The target is a type II toxin-antitoxin system YafQ family toxin from Levilactobacillus.

Target sequence: MTKIKIRQTRTFKRELKTLGKQHYPVSLIADCIQAIVTKDNAKKARIHDHALQGQWQGFREFHPARLQKHHGHYDGWIVIYQIDQSILTLTLVTTGSHDVLRIKKKSSF

Starting binder, a nanobody, with both chains numbered sequentially: QVQLVESGGGLVQVGGSLRLSCVVSGSIEDLFLIGWYRQAPGKRREMVADIFSGGIIDYAGSVKGRFTISRDNAKKTSYLQMNNVKPEDTGVYYCRLLDDSFYWGQGTQVTVSS

Every structure and every binding outcome described here was computed, and none was measured in a laboratory.

The first step was F52Y, a swap in the binder's second binding loop (CDR2). The starting design had no dependable predicted pose, so the contacts of Phe52 could not be read. The swap was disfavored by the calculation, and the starting design stayed the best so far. Tyr52 had no reliable pose either. Tyrosine keeps the aromatic ring but adds a polar hydroxyl, which may suit a greasy setting less well, though no contacts were available to test that idea.

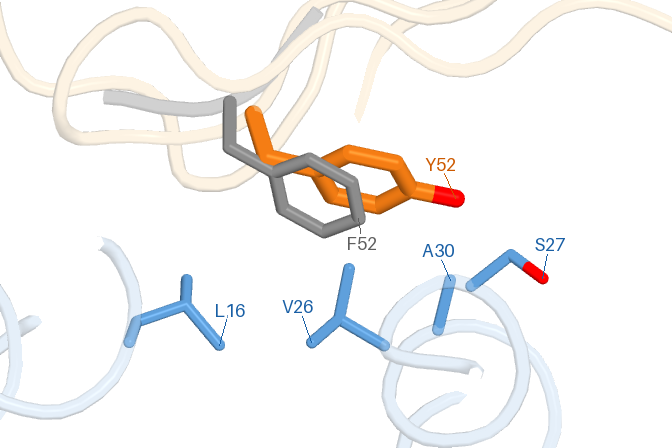
Close-up of F52Y, with the old side chain in gray, the new one in orange and target residues Leu16, Val26, Ser27 and Ala30 in blue. The close-ups each come from a single predicted structure, whose polar contacts are dashed; some don't hold up in repeat predictions, and the text doesn't count them.

Next came L33T, in the first binding loop (CDR1). What Leu33 touched was again unknown, for want of a trustworthy pose. The predicted effect was negative, and Leu33 was kept. The new model was no clearer about position 33. Threonine is smaller and more polar than leucine, so a loss of hydrophobic surface is a reasonable guess at the cause.

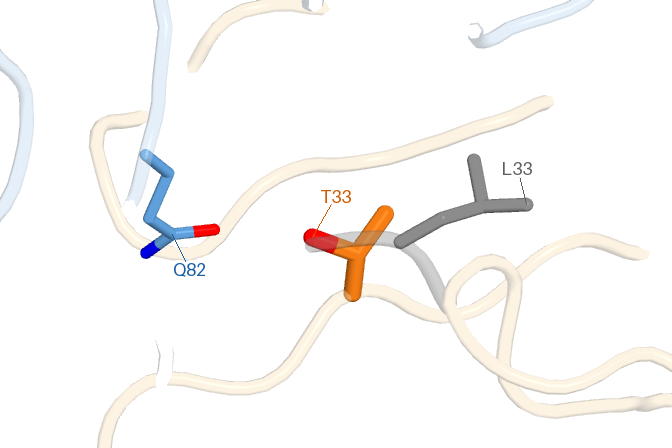
Close-up of L33T, with the old binder laid onto the new pose and target residue Gln82 drawn.

The third step joined two swaps, F32Q + R96N. Phe32 sits in CDR1 and Arg96 in the third binding loop (CDR3), and neither had contacts that could be read. The pair made a poorer predicted binder and was dropped. The new pose was also unreliable. The double swap removed an aromatic ring and a positive charge together, and either loss could have mattered.

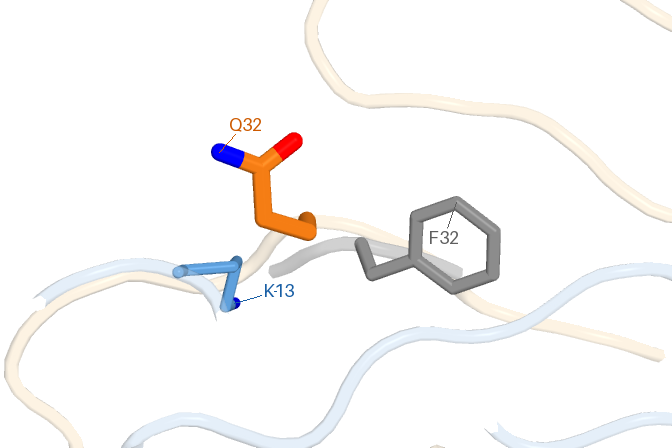
Close-up of F32Q, with the old binder laid onto the new pose and target residue Lys13 drawn.

D58Y + D100T followed, still on the starting design. Asp58 lies in CDR2 and Asp100 in CDR3, and the contacts of both were unknown. By the calculation this was a far better predicted binder, and both swaps were carried forward. A usable pose now appeared. In it, Tyr58 lay against the target's Pro25, Val26 and Ser27, while Thr100 formed a backbone-to-backbone hydrogen bond with the target's Ile4. Tyrosine's broad aromatic side chain probably suits the Pro25 and Val26 surface better than a charged aspartate, but the two swaps were not tested apart.

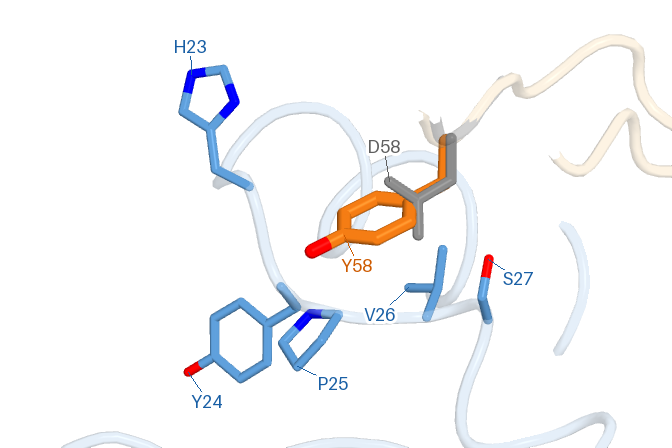
Close-up of D58Y, with target residues His23, Tyr24, Pro25, Val26 and Ser27 drawn.

D99P then changed a CDR3 residue next to Thr100. In the best design so far, Asp99 made only slight contact with the target's Ile4, Lys5 and Ile6. The calculation saw practically no difference, so Asp99 stayed. Pro99 did pack against Ile4 and Ile6, as a nonpolar side chain might. Elsewhere, however, the binder's Phe32 lost its packing on target Leu16, and the binder's Tyr37 lost a hydrogen bond to target Asp31. Those losses may have offset the gain.

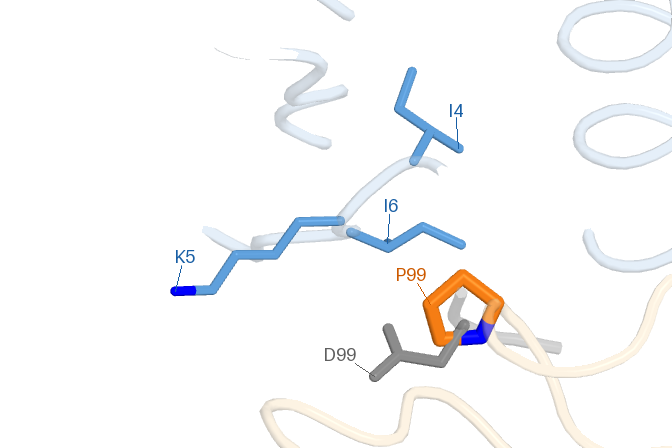
Close-up of D99P, with target residues Ile4, Lys5 and Ile6 drawn.

Two CDR2 positions changed together in G54T + I56V. Gly54 had no lasting contact with the target, while Ile56 packed against Leu16 and Lys17. The pair was favored by the calculation and became part of the best design so far. Thr54 now reached the target's Lys13 and Lys17, and Val56 kept both of the contacts Ile56 had made, although Phe32 no longer packed on Leu16. Glycine has no side chain to offer, so the new contacts of Thr54 are a likely contributor, but the share of each swap is unknown.

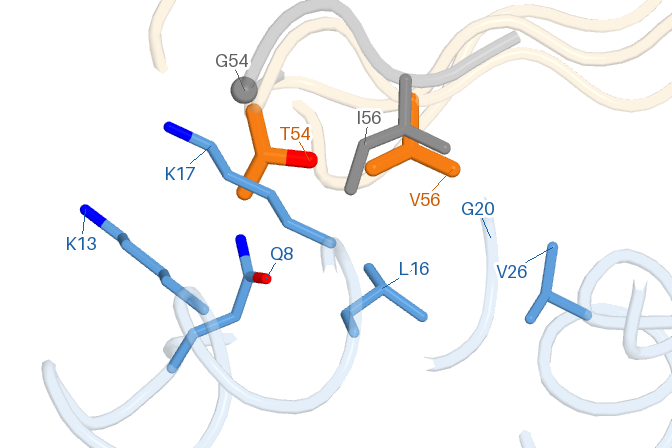
Close-up of G54T and I56V, with target residues Gln8, Lys13, Leu16, Lys17, Gly20 and Val26 drawn.

In L31M + D50K, Leu31 of CDR1 had no stable contact with the target, whereas Asp50 of CDR2 held a hydrogen bond to the target's Ser27. The predicted effect was strongly negative, and neither swap was kept. The model no longer settled on a dependable pose, so the new contacts could not be read. Replacing an acidic side chain with a basic one reverses the charge beside Ser27, which may have cost that bond, though this step alone could not separate the two swaps.

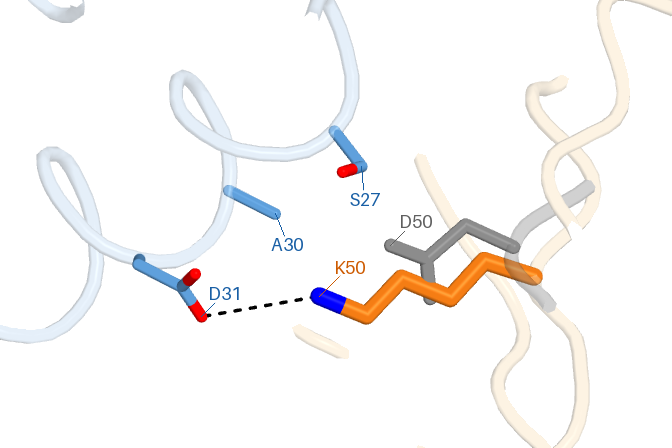
Close-up of D50K, with target residues Ser27, Ala30 and Asp31 drawn.

S53N was a single swap in CDR2, where Ser53 made a hydrogen bond to the target's Gln8. It gave a better predicted binder, and Asn53 was carried forward. Asn53 kept the bond to Gln8. Around it, the binder's Lys64 gained a hydrogen bond to target His23 and Thr100 began packing on Ile4, while Thr54 lost Lys17 and Arg96 lost a hydrogen bond to target Gln34. Asparagine is larger than serine and still polar, which fits a place beside glutamine, but the mixed changes elsewhere leave the cause of the gain uncertain.

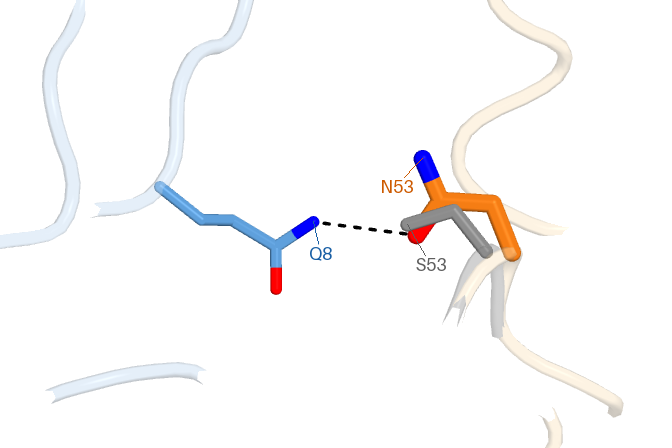
Close-up of S53N, with target residue Gln8 drawn.

T54G + T100S trimmed two threonines. Thr54 packed on the target's Lys13, and Thr100 both packed on Ile4 and shared the backbone-to-backbone hydrogen bond with it. The calculation disfavored the pair, and both threonines stayed. Gly54 had no steady contact. Ser100 kept the backbone bond but lost the packing, and the binder's Leu33 also came away from target Ala30. Each swap removed nonpolar surface, which probably contributed to the decline.

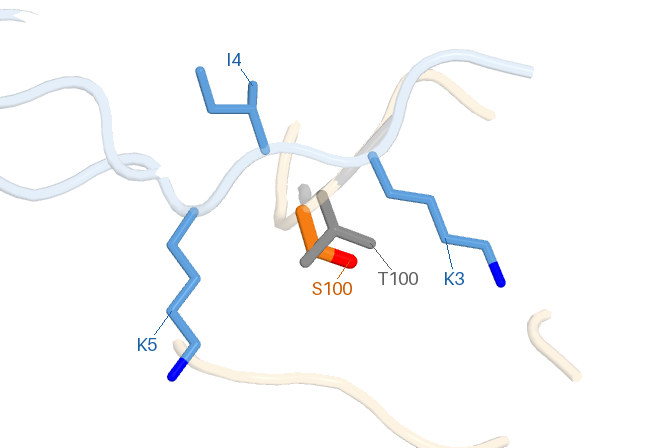
Close-up of T100S, with target residues Lys3, Ile4 and Lys5 drawn.

The next pair, F32L + Y58D, touched two well-buried contacts. Phe32 packed on the target's Ile6, Gln8, Ile33 and Leu92, and Tyr58 on Tyr24, Pro25, Val26 and Ser27. This was a far poorer predicted binder, and it was set aside. Leu32 kept only Gln8. Asp58 gained hydrogen bonds to Ser27, to both its side chain and its backbone, but lost Tyr24 and Val26. The new polar bonds apparently did not make up for the aromatic surface given up at two places.

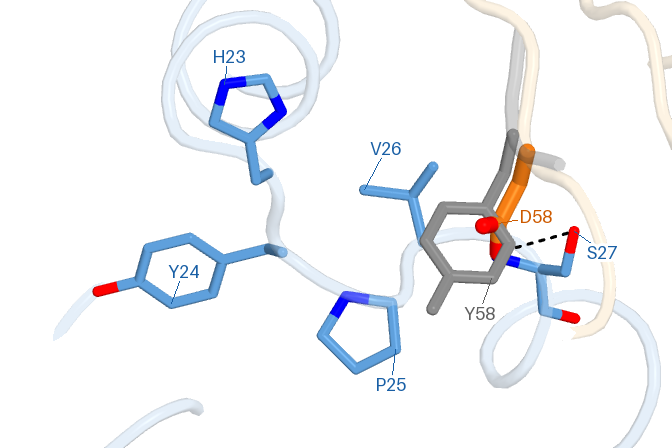
Close-up of Y58D, with target residues His23, Tyr24, Pro25, Val26 and Ser27 drawn.

D99E returned to position 99, where Asp99 still made only faint contact with the target, at Ile4 and Ile6. The predicted effect was negative, and Asp99 remained. Glu99 packed on Ile6 and took up a backbone-to-backbone hydrogen bond with Ile4. Meanwhile Thr100 lost both its own backbone bond and its packing on Ile4, and Lys64 lost His23. The longer side chain may have disturbed its neighbors more than it helped.

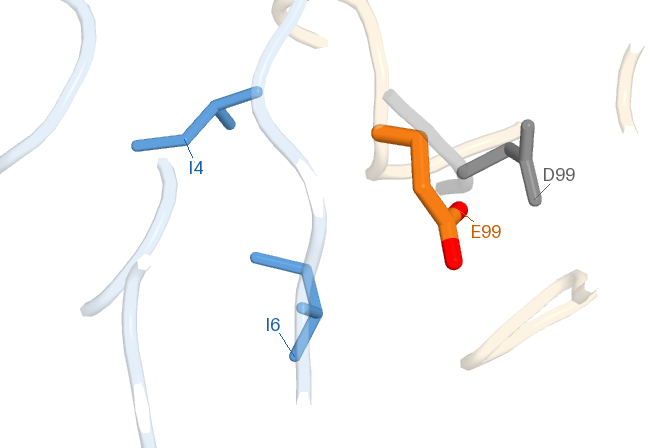
Close-up of D99E, with target residues Ile4 and Ile6 drawn.

L98G + Y103W changed both ends of a stretch of CDR3. Leu98 packed on the target's Ile6, Ala30 and Ile33, while Tyr103 only grazed Lys3. The pair was heavily disfavored by the calculation and was not kept. Gly98 retained only weak contact with Ile6 and Ile33, Trp103 had no steady contact, and the binder's Phe102 lost its packing on Ile33. Losing leucine's hydrophobic side chain is a likely part of the cause.

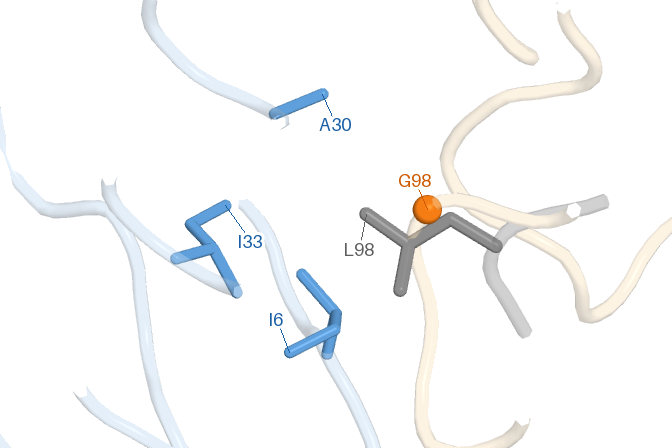
Close-up of L98G, with target residues Ile6, Ala30 and Ile33 drawn.

L98E + F102Y kept the focus on CDR3. Leu98 still packed on Ile6, Ala30 and Ile33, and Phe102 on the target's Ile33, Gln34 and Val37. The outcome was a much poorer predicted binder, and the best design so far was unchanged. The binder settled in a different pose, where Glu98 and Tyr102 met the target's Arg10 and Thr11, and Tyr102 also bonded to Arg14. A charged glutamate is poorly suited to the nonpolar surface that Leu98 had covered, which may explain the move.

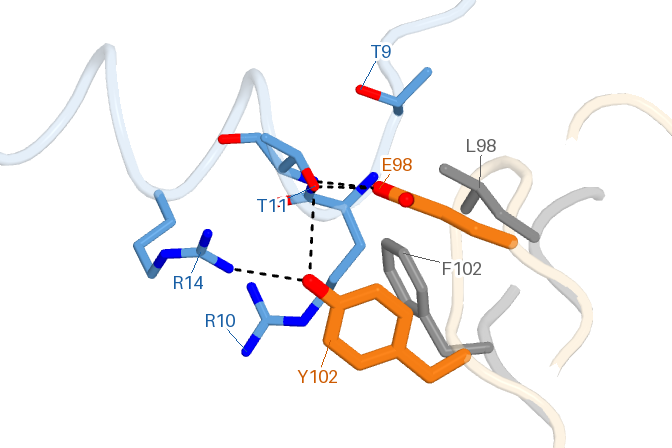
Close-up of L98E and F102Y, with the old binder laid onto the new pose and target residues Thr9, Arg10, Thr11 and Arg14 drawn.

Y58F + Y103E came next. Tyr58 packed on Tyr24, Pro25, Val26 and Ser27, and Tyr103 made slight contact with Lys3. The predicted effect was strongly negative, so both tyrosines stayed. Phe58 kept all four contacts, and Glu103 had no steady one. Thr100 lost its contacts with Ile4, and Lys64 lost His23. The contacts do not show which swap was responsible.

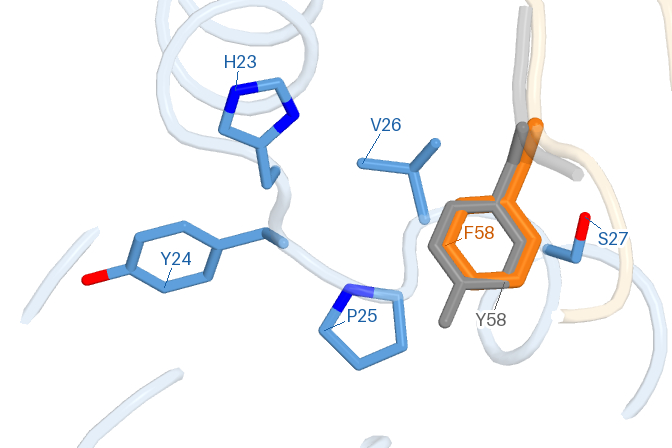
Close-up of Y58F, with target residues His23, Tyr24, Pro25, Val26 and Ser27 drawn.

F32L + V56Y paired a CDR1 swap with a CDR2 swap. Phe32 packed on Ile6, Gln8, Ile33 and Leu92, and Val56 on Leu16 and Lys17. The calculation rated the result far worse, and neither swap was carried forward. No reliable pose remained. Losing the ring at 32 and adding bulk at 56 are both plausible causes.

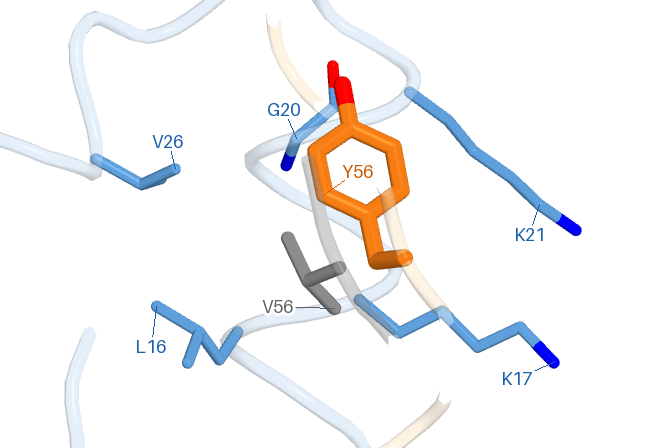
Close-up of V56Y, with target residues Leu16, Lys17, Gly20, Lys21 and Val26 drawn.

L31M was then tried on its own. Leu31 had no steady contact with the target. The swap was favored by the calculation, and Met31 joined the best design so far. It made no steady contact either, so the interface does not explain the gain.

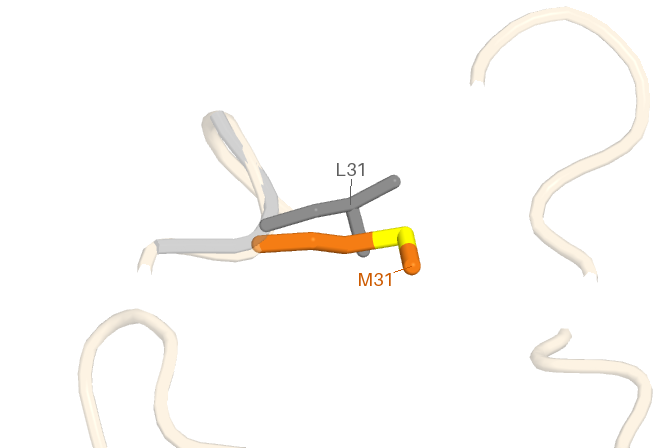
Close-up of L31M, with no target residue close enough to be drawn.

The best design overall therefore carried L31M, S53N, G54T, I56V, D58Y and D100T, and it was a far better predicted binder than the start.

Final binder sequence: QVQLVESGGGLVQVGGSLRLSCVVSGSIEDMFLIGWYRQAPGKRREMVADIFNTGVIYYAGSVKGRFTISRDNAKKTSYLQMNNVKPEDTGVYYCRLLDTSFYWGQGTQVTVSS

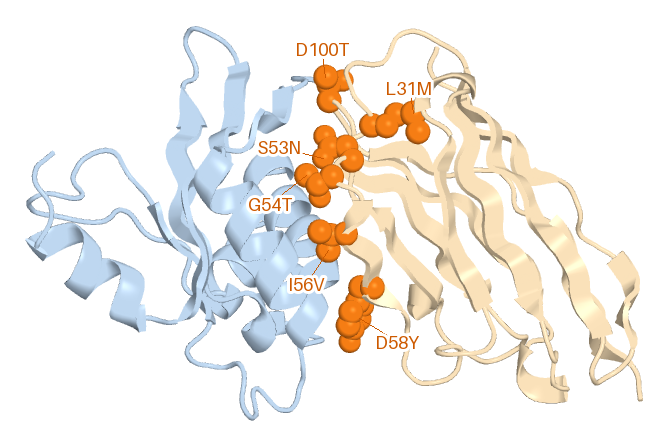
The whole final complex, with the target in pale blue, the binder in pale orange and the side chains that differ from the start as orange spheres.

For this target, the predictions favor a nonpolar core: Phe32, Leu33, Leu98 and Phe102 on the binder, set against the target's Ile6, Ala30, Ile33 and Leu92. Leucine or glutamine at 32, and glycine or glutamate at 98, appeared only in disfavored pairs, so the case for Phe32 and Leu98 is consistent but not isolated. CDR2 adds Phe52 and Val56 against Leu16, and Tyr58 beside Tyr24 and Pro25. Aspartate at 58 fared poorly in company, and the evidence against phenylalanine there is confounded.

Polar groups seem to belong at the edges: Asp50 near Ser27, Asn53 with Gln8, and Arg96 in a salt bridge with Asp31. Lysine at 50 is best avoided, since its partner swap, L31M, was favorable when tried alone, albeit in a later design. Threonine is preferred at 54, near Lys13, and at 100, beside Ile4, though both were judged only in pairs. Position 99 gained nothing from proline and lost from glutamate. The general caution is to avoid placing charge on the nonpolar patch or trimming the side chains that cover it.